# Single mutations in a nanobody against tetratricopeptide repeat protein 28

Our target is tetratricopeptide repeat protein 28, and this is the stretch we work with: MSSLRAISVAAVTPSRTGAADAVSYMQQDLAVAKSLGDIAGECRAHGNLGSAYFSKGNYKEALTSHRYQLVLAMKCKDTQAAASALTSLGKWTQ

Our starting binder is a nanobody, numbered straight along its chain: EVQLVESGGGVVQPGGSLRLSCAASGSDFSSSFMAWYRQAPGKQRELVALIISIDDIFSADSVKGRFTISRVNAKDTVYLQMNSLRPEDTALYYCYMFAKRGGDYVPYWGQGTLVTVSS

Modelled complex:
């Protein structure tokens, strides 16, 4: 039913415009967080990017994003972000 | 080379307790991040608990209040104290270490230790 349009970020509005996809927008969010020196925001952006890559089937990119999320979560002592990253990473090591 | 060796698994009745141990070798354990995962038959591997430092821990909602993660850096060992065990806790339990090597963080996995909770 929803598998033809099962994009977690744009489930209701498919990319009929062709301008940019959800990954592109999240990469902009990451760039903004980096420019501001916002480590917590960078951590969240990497988590969002990882989820977006996963939803698109880009599993190598998803792994890389979640590893960055984990590193930043450790630096911030943010155990919730670390748990989120580890949950995603654990699904891939099987 | 880095190795993680889990121990302490076994068969226990519901309501019982077990303590899992994971001994690390070949790494700078004190700067590492440690976690426990489990995988039940037919299920995806799931995070059980993690520890960054003595005050920075997380436990999954399904085990919160029953399982406690801890570490002793002098022994290069992480522990999982499991109390009030239930049949749904039956799984293969894996130690996970995320440690710095050559300027980068690298993941390491143990081979797993089996916990069976049955009456």
């Amino acid at each position: 039913m929803s598998s033809l349009r099962a994009i977690s970020v744009a489930a209701v509005t498919p990319s009929r415009t062709g301008a940019a996809d959800a990954v592109s927008y999240m990469q902009q969010d990451l760039a903004v967080a980096k420019s501001l020196g916002d480590i917590a925001g960078e951590c969240r952006a990497h988590g969002n990017l990882g989820s977006a890559y996963f939803s698109k089937g880009n599993y190598k990119e998803a792994l890389t994003s979640h590893r960055y999320q984990l590193v930043l979560a450790m630096k911030c002592k943010d155990t919730q972000a670390a748990a989120s990253a580890l949950t995603s990473l654990g699904k891939w090591t099987q | 080379e880095v190795q993680l060796v889990e121990s302490g698994g076994g068969v226990v009745q519901p309501g019982g307790s077990l303590r899992l141990s994971c001994a690390a070798s070949g790494s700078d354990f004190s700067s590492s991040f440690m976690a426990w995962y489990r995988q039940a038959p037919g299920k995806q591997r799931e995070l059980v608990a993690l520890i960054i430092s003595i005050d920075d821990i997380f436990s999954a909602d399904s085990v919160k209040g029953r399982f406690t993660i801890s570490r002793v850096n002098a022994k290069d060992t992480v522990y999982l104290q499991m109390n009030s065990l239930r049949p749904e806790d039956t799984a293969l339990y894996y130690c996970y270490m995320f440690a710095k090597r050559g300027g980068d963080y690298v993941p390491y996995w143990g081979q797993g230790t089996l916990v069976t909770v049955s009456s």

Every structure and every binding outcome I describe comes from computation; nobody has measured any of them.

Round 1. We begin in the second binding loop, CDR2, with L50P. Predicted affinity for the L50P variant goes down, so the starting nanobody remains the current lead. L50 is a greasy side chain resting against T79, A82, A83 and L86 on the target. With proline there, the model can't place the residue with confidence, and that contact can't be counted on. My inference is that proline, smaller and more rigid, is a poor substitute for leucine on this greasy patch.

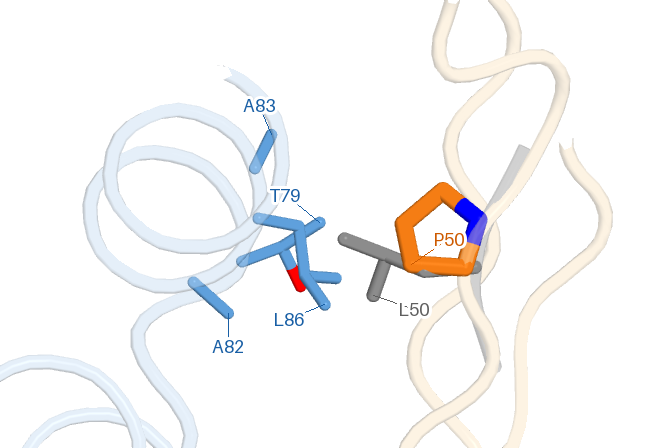
Close-up of L50P, with the old side chain in gray, the new one in orange and target residues T79, A82, A83 and L86 in blue. Throughout, dashed lines are the polar contacts of just the one model drawn; the discussion ignores those that don't recur across predictions.

Round 2. Further along CDR2 we try F58L. Picture the target bound by the F58L variant, which is predicted to associate about as readily as the current lead. The lead doesn't change. F58 lies against the target's Q80 and A83. L58 keeps both and adds T79, and the binder's I52 also reaches T79. So there is a little more contact and no predicted benefit. Perhaps one greasy side chain simply stands in for another here.

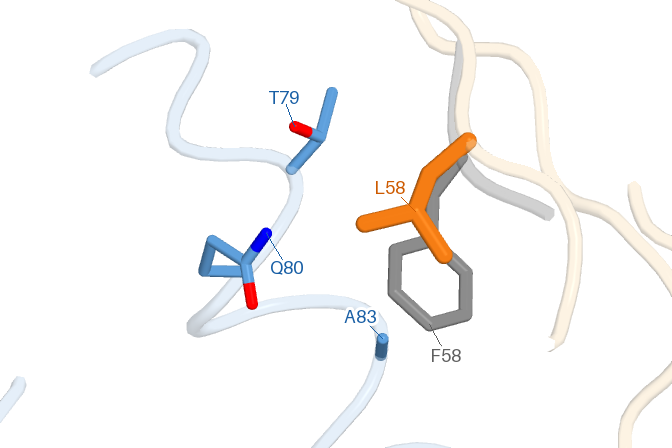
Close-up of F58L, with target residues T79, Q80 and A83.

Round 3. Now to CDR3, the third binding loop, and F98Y. It is through F98Y that the binder is modified, and its predicted affinity for the target holds steady. We keep F98. That phenylalanine sits on a greasy patch of the target made by L70, V71 and M74. Y98 holds on to L70 alone in the model, yet the prediction barely moves. Tyrosine is still a large aromatic, which may be why the swap is tolerated.

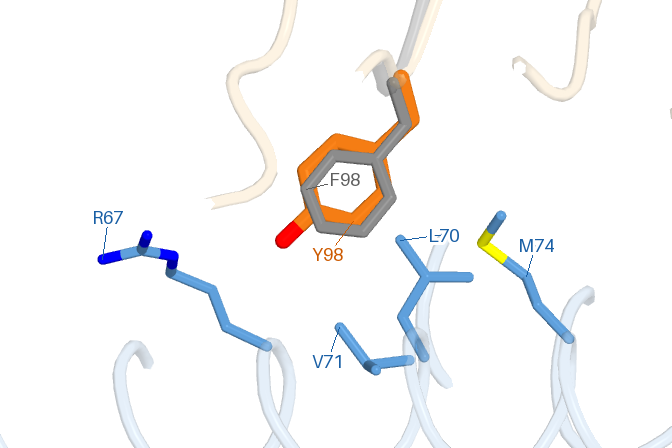
Close-up of F98Y, with target residues R67, L70, V71 and M74.

Round 4. Back to position 58 in CDR2, this time with F58H. As for F58H, the binder ends up binding better, according to the prediction, and H58 is carried forward into the current lead. The contacts don't explain this. F58 touches the target's Q80 and A83, while H58 touches only A83. Histidine does bring a polar ring where phenylalanine and leucine are greasy, and that polarity may suit this spot, but that is a guess.

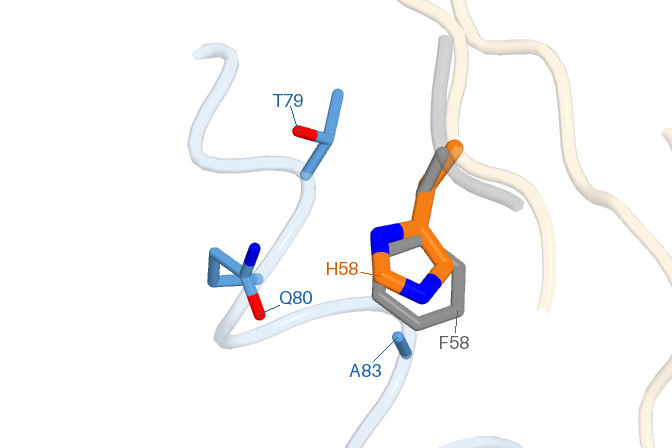
Close-up of F58H, with target residues T79, Q80 and A83.

Round 5. Near the end of CDR3 we make P107D. Predicted affinity for the P107D variant goes up, and D107 joins H58 in the current lead. P107 only grazes R67 on the target. D107 forms a salt bridge with that same arginine, negative charge against positive. Elsewhere, the binder's framework residue Q39 picks up a hydrogen bond to the target's Q94. The new charge pairing is the likeliest reason for the gain, though Q39 may contribute.

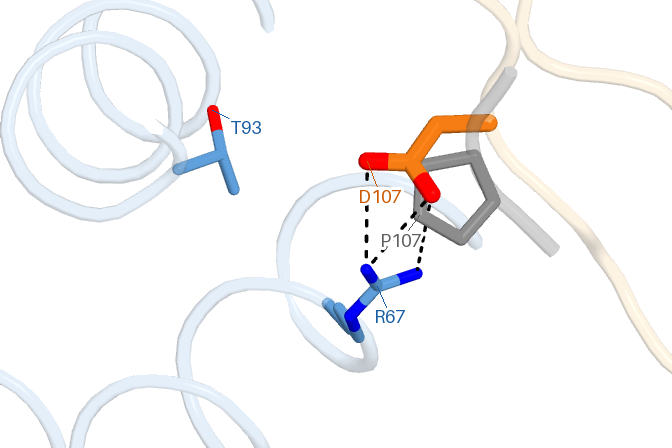
Close-up of P107D, with target residues R67 and T93.

Round 6. We stay at position 107 and test D107A. Here is the target bound by the D107A variant, which is predicted to associate less readily than the current lead. D107 stays. Alanine has no charge, so the salt bridge to the target's R67 is gone, and A107 makes only slight contact with that arginine. No other contact change is seen, so this round supports the idea that the acid itself matters here.

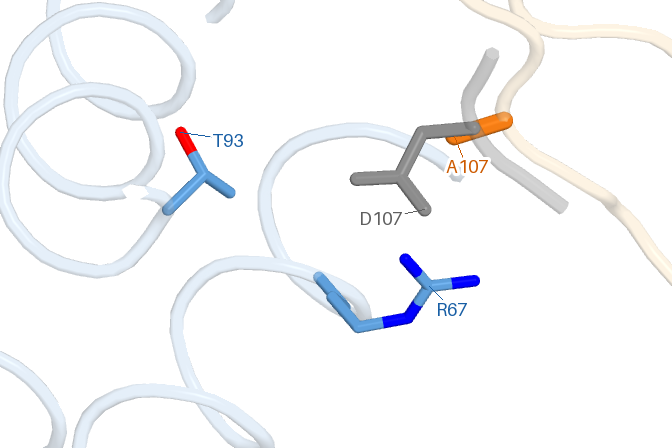
Close-up of D107A, with target residues R67 and T93.

Round 7. Next in CDR3 is Y96F, which takes away a single hydroxyl group. It is through Y96F that the binder is modified, and its predicted affinity for the target holds steady. The current lead keeps Y96. Before and after, the ring at 96 lies against L86 on the target. The binder's W109 gains a contact with T93, without visible benefit. It seems the aromatic ring does the work here, and the hydroxyl adds little.

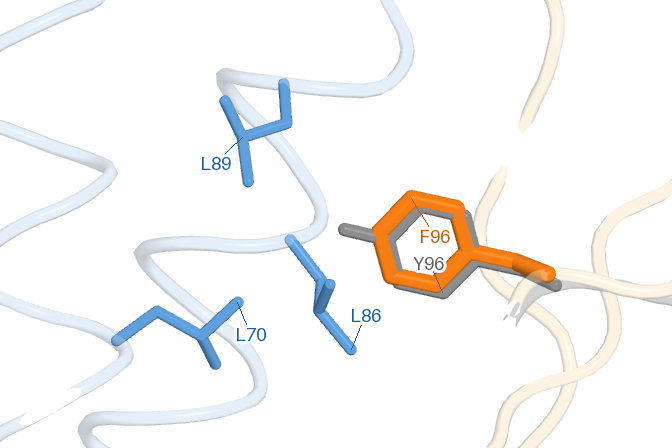
Close-up of Y96F, with target residues L70, L86 and L89.

Round 8. We return to CDR2 for I57R, trading a greasy side chain for a long, positively charged one. As for I57R, the binder ends up binding about as well as before, in the model's estimate, and I57 is retained. I57 has only a slight contact with the target's T79, and R57 has the same. With so little contact to begin with, there may be little for a mutation here to change.

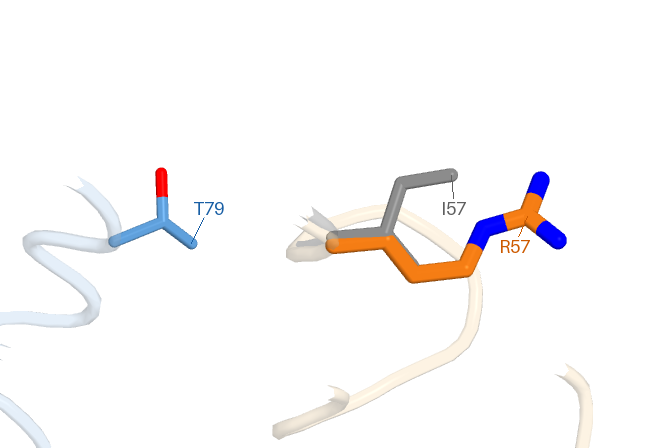
Close-up of I57R, with target residue T79.

Round 9. Same position, different chemistry: I57H. Predicted affinity for the I57H variant stays the same, and the lead is unchanged. H57 meets T79 on the target as lightly as I57 does. One thing shifts next door, where the binder's H58 no longer rests on A83. That loss doesn't show up in the predicted outcome, which suggests that this one contact carries little weight by itself.

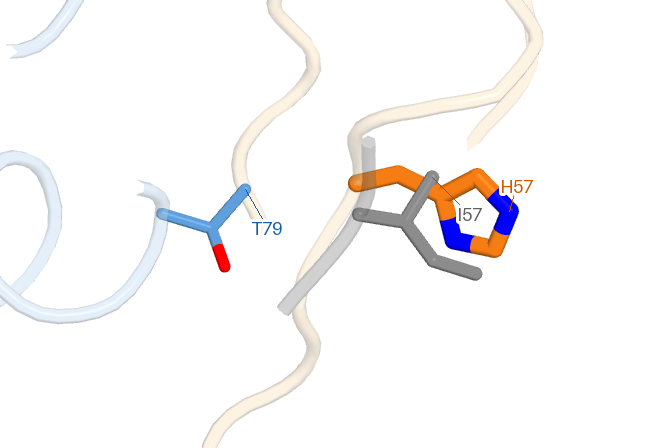
Close-up of I57H, with target residue T79.

Round 10. Back to the CDR3 aromatic with F98P. Consider the target bound by the F98P variant, which is predicted to associate less readily than the current lead. F98 stays. P98 still touches the target's L70 but gives up V71 and M74. The disturbance spreads: F33 loses A82, Y105 loses M74, and Q39 loses its hydrogen bond to Q94. The binder's I52 gains M74 and W109 gains T93, evidently not enough to compensate. The likely cause is the loss of a large aromatic side chain from a greasy patch.

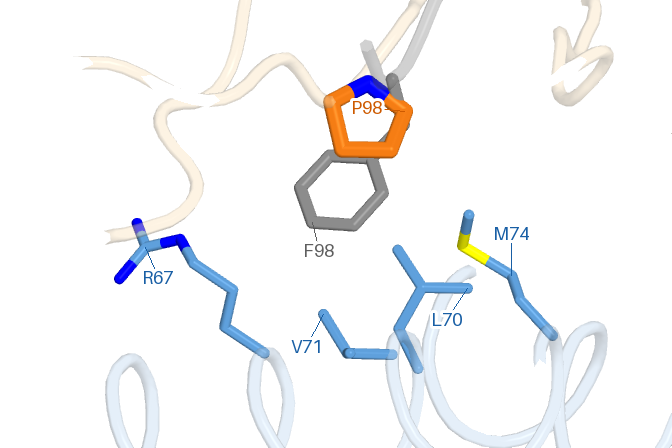
Close-up of F98P, with target residues R67, L70, V71 and M74.

Round 11. At position 57 again, we put in an aromatic: I57F. It is through I57F that the binder is modified, and its predicted affinity for the target holds steady. I57 remains in the lead. For all its extra size, F57 finds no more than the same faint contact with the target's T79. The hydrogen bond from the binder's Q39 to Q94 disappears in this model, with no visible cost.

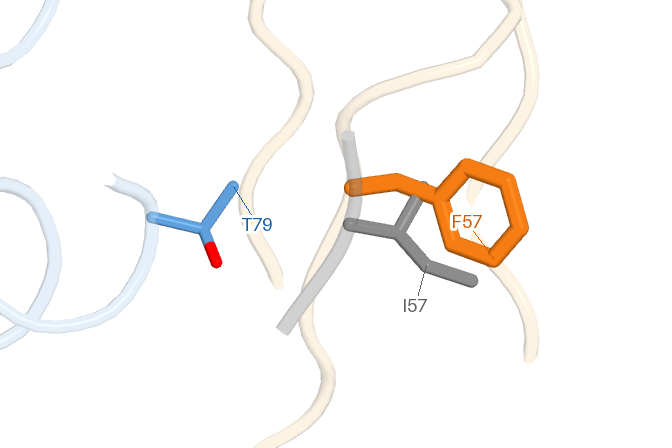
Close-up of I57F, with target residue T79.

Round 12. Now a slightly smaller greasy side chain, I57V. As for I57V, the binder is expected to end up binding about as well as before, so nothing is carried forward. V57 touches the target's T79 just as lightly as isoleucine. The neighbouring I52 gains a contact with T79, but that brings no predicted improvement. Valine and isoleucine are close relatives, so a small effect is no surprise.

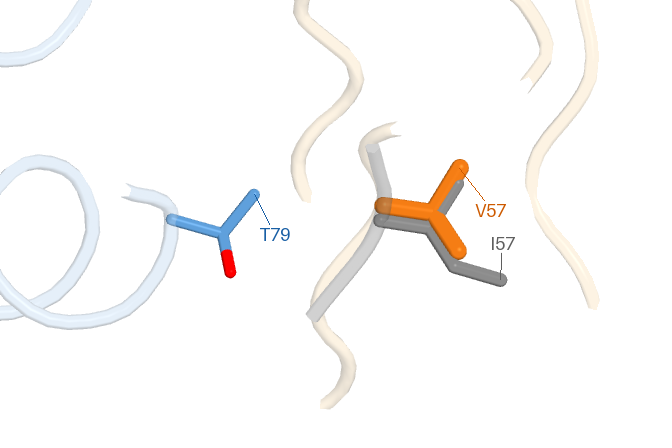
Close-up of I57V, with target residue T79.

Round 13. One more at this position: I57L. Predicted affinity for the I57L variant stays the same, and the lead keeps I57. Leucine has the same number of atoms as isoleucine, arranged differently, and it too meets the target's T79 only in passing. Charged, polar, aromatic and greasy side chains have now all been tried at 57 with much the same result, which fits a residue at the margin of the interface.

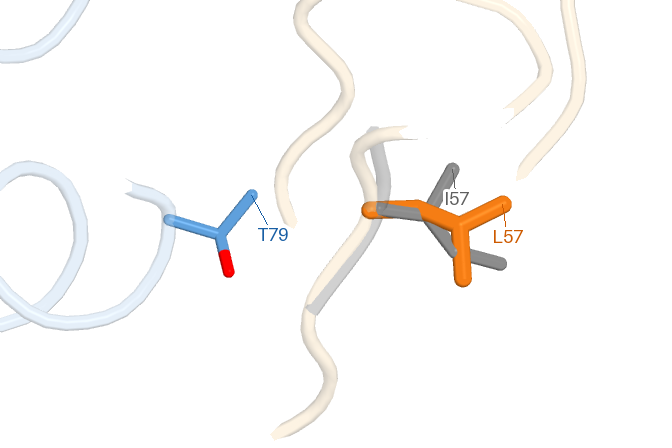
Close-up of I57L, with target residue T79.

Round 14. We go back to position 98 in CDR3 with the largest aromatic, F98W. Think of the target bound by the F98W variant, which is predicted to associate less readily than the current lead. F98 holds its place. Here the contact list misleads us: W98 keeps L70, V71 and M74 on the target and adds R67. So lost contact isn't the explanation. Tryptophan's extra bulk may fit less comfortably, but the contacts can't confirm that.

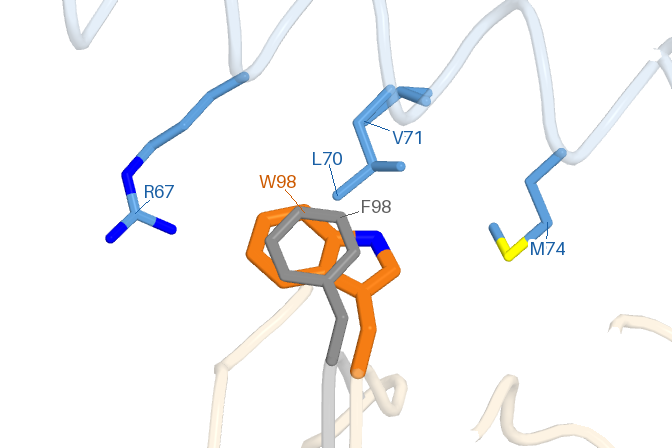
Close-up of F98W, with target residues R67, L70, V71 and M74.

Round 15. Later in CDR3 we remove another hydroxyl, with Y105F. It is through Y105F that the binder is modified, and its predicted affinity for the target holds steady. Y105 is kept. In the current lead, Y105 lies against V71 and M74 on the target. F105 keeps V71 and lets M74 go. The ring is still there, and that may be enough to hold the prediction level.

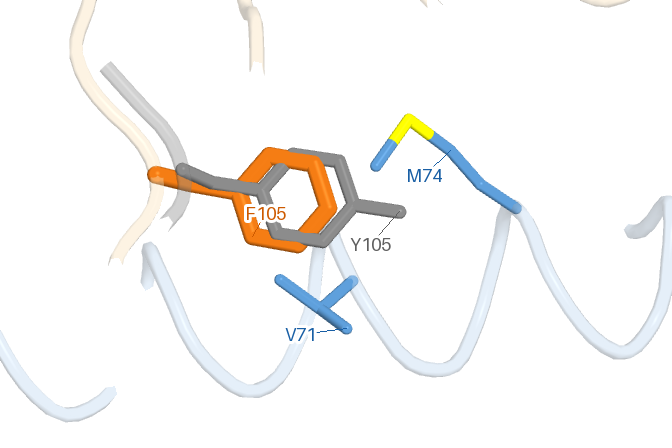
Close-up of Y105F, with target residues V71 and M74.

Round 16. For the first time we change CDR1, the first binding loop, with F33V. As for F33V, the binder ends up binding better, by prediction, and V33 joins H58 and D107 in the current lead. Look at what it gives up, though. F33 rests on L70, M74, A82 and L86 of the target, whereas V33 keeps only M74. Q39's hydrogen bond to Q94 goes too. The contacts don't explain the gain. Perhaps a smaller greasy side chain simply fits better here.

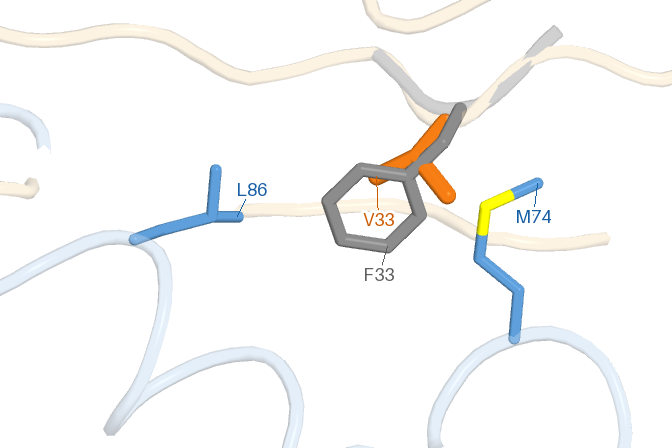
Close-up of F33V, with the old binder laid onto the new pose and target residues M74 and L86 shown.

Round 17. In CDR3 we try D104P, swapping an acid for a rigid, uncharged residue. Predicted affinity for the D104P variant stays the same, and D104 remains. Neither D104 nor P104 makes a steady contact with the target. That probably accounts for the flat result: the acid has no partner across the interface to lose.

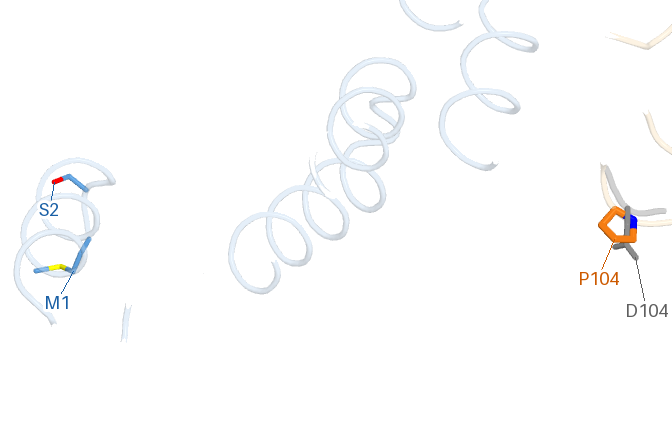
Close-up of D104P, with target residues M1 and S2.

Round 18. We repeat Y105F, now with V33 in the background. Take the target bound by the Y105F variant, which is predicted to associate about as readily as the current lead. Y105 stays. This time F105 keeps both of the tyrosine's contacts, V71 and M74 on the target. The outcome matches the earlier test, so the hydroxyl again appears dispensable.

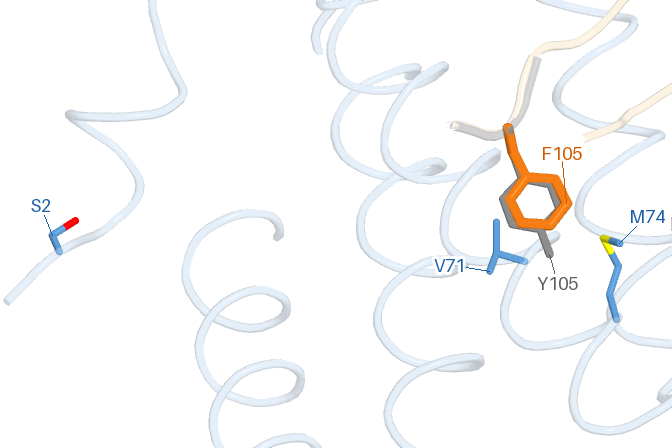
Close-up of Y105F in the later lead, with target residues S2, V71 and M74.

Round 19. Position 98 once more, with a small polar side chain: F98N. It is through F98N that the binder is modified, and its predicted affinity for the target falls. F98 is retained. In this lead F98 touches R67, L70, V71 and M74 of the target, and N98 keeps only L70. V33 gains L70 and Q39 regains its hydrogen bond to Q94, but neither rescues the design. A polar amide is probably a poor match for this greasy patch.

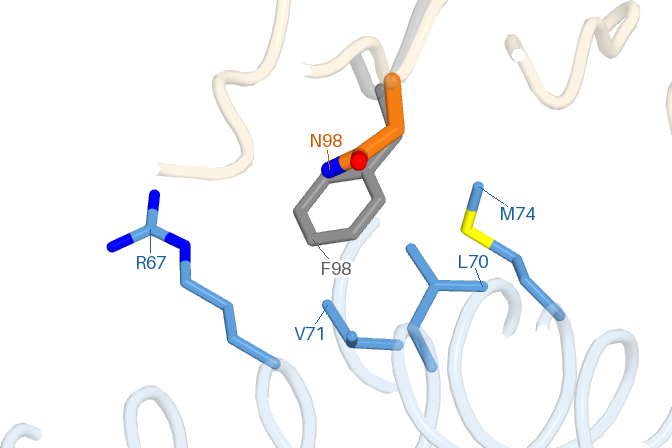
Close-up of F98N, with target residues R67, L70, V71 and M74.

That was the last round, so the current lead is our overall best. It carries F58H, P107D and F33V, and it is predicted to bind far better than the starting nanobody: EVQLVESGGGVVQPGGSLRLSCAASGSDFSSSVMAWYRQAPGKQRELVALIISIDDIHSADSVKGRFTISRVNAKDTVYLQMNSLRPEDTALYYCYMFAKRGGDYVDYWGQGTLVTVSS

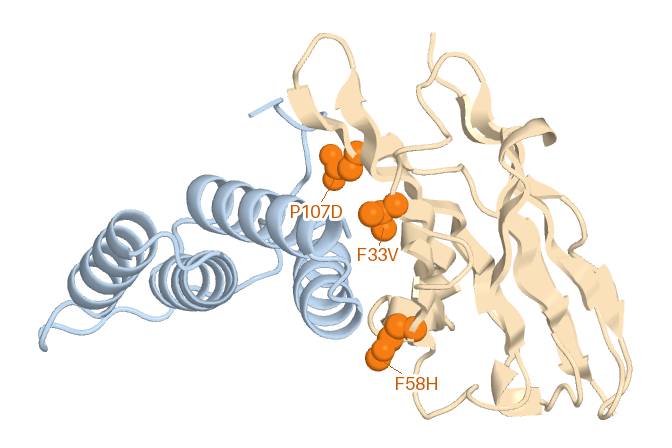
The whole final complex, with the target in pale blue, the binder in pale orange and the side chains that differ from the start as orange spheres.

So what does this target want from a binder? The predictions favor a greasy, aromatic centre. At 98, keep phenylalanine against L70, V71 and M74. Tyrosine held level in an early lead, while proline, tryptophan and asparagine all did worse, so avoid losing the ring, and be wary of enlarging it. At 96 and 105, either tyrosine or phenylalanine serves, against L86 and against V71 and M74. At 50, leucine suits the patch around A82 and L86, and proline is one to avoid.

Around that centre, the choices are more specific. At 107, the predictions favor an acid facing R67; aspartate is the only one tested, and proline and alanine both fall short of it. At 58, histidine is preferred over phenylalanine and leucine, and at 33, valine over phenylalanine, though in neither case do the contacts tell us why. Positions 57 and 104 tolerate what was tried, so they are poor places to look for gains.

The framework residues Y37, R45 and L47 also touch the target in the final model, but they were never varied, so their importance remains open. And one habit to avoid is counting contacts: W98 gained one and was predicted to bind worse, while V33 lost several and was predicted to bind better.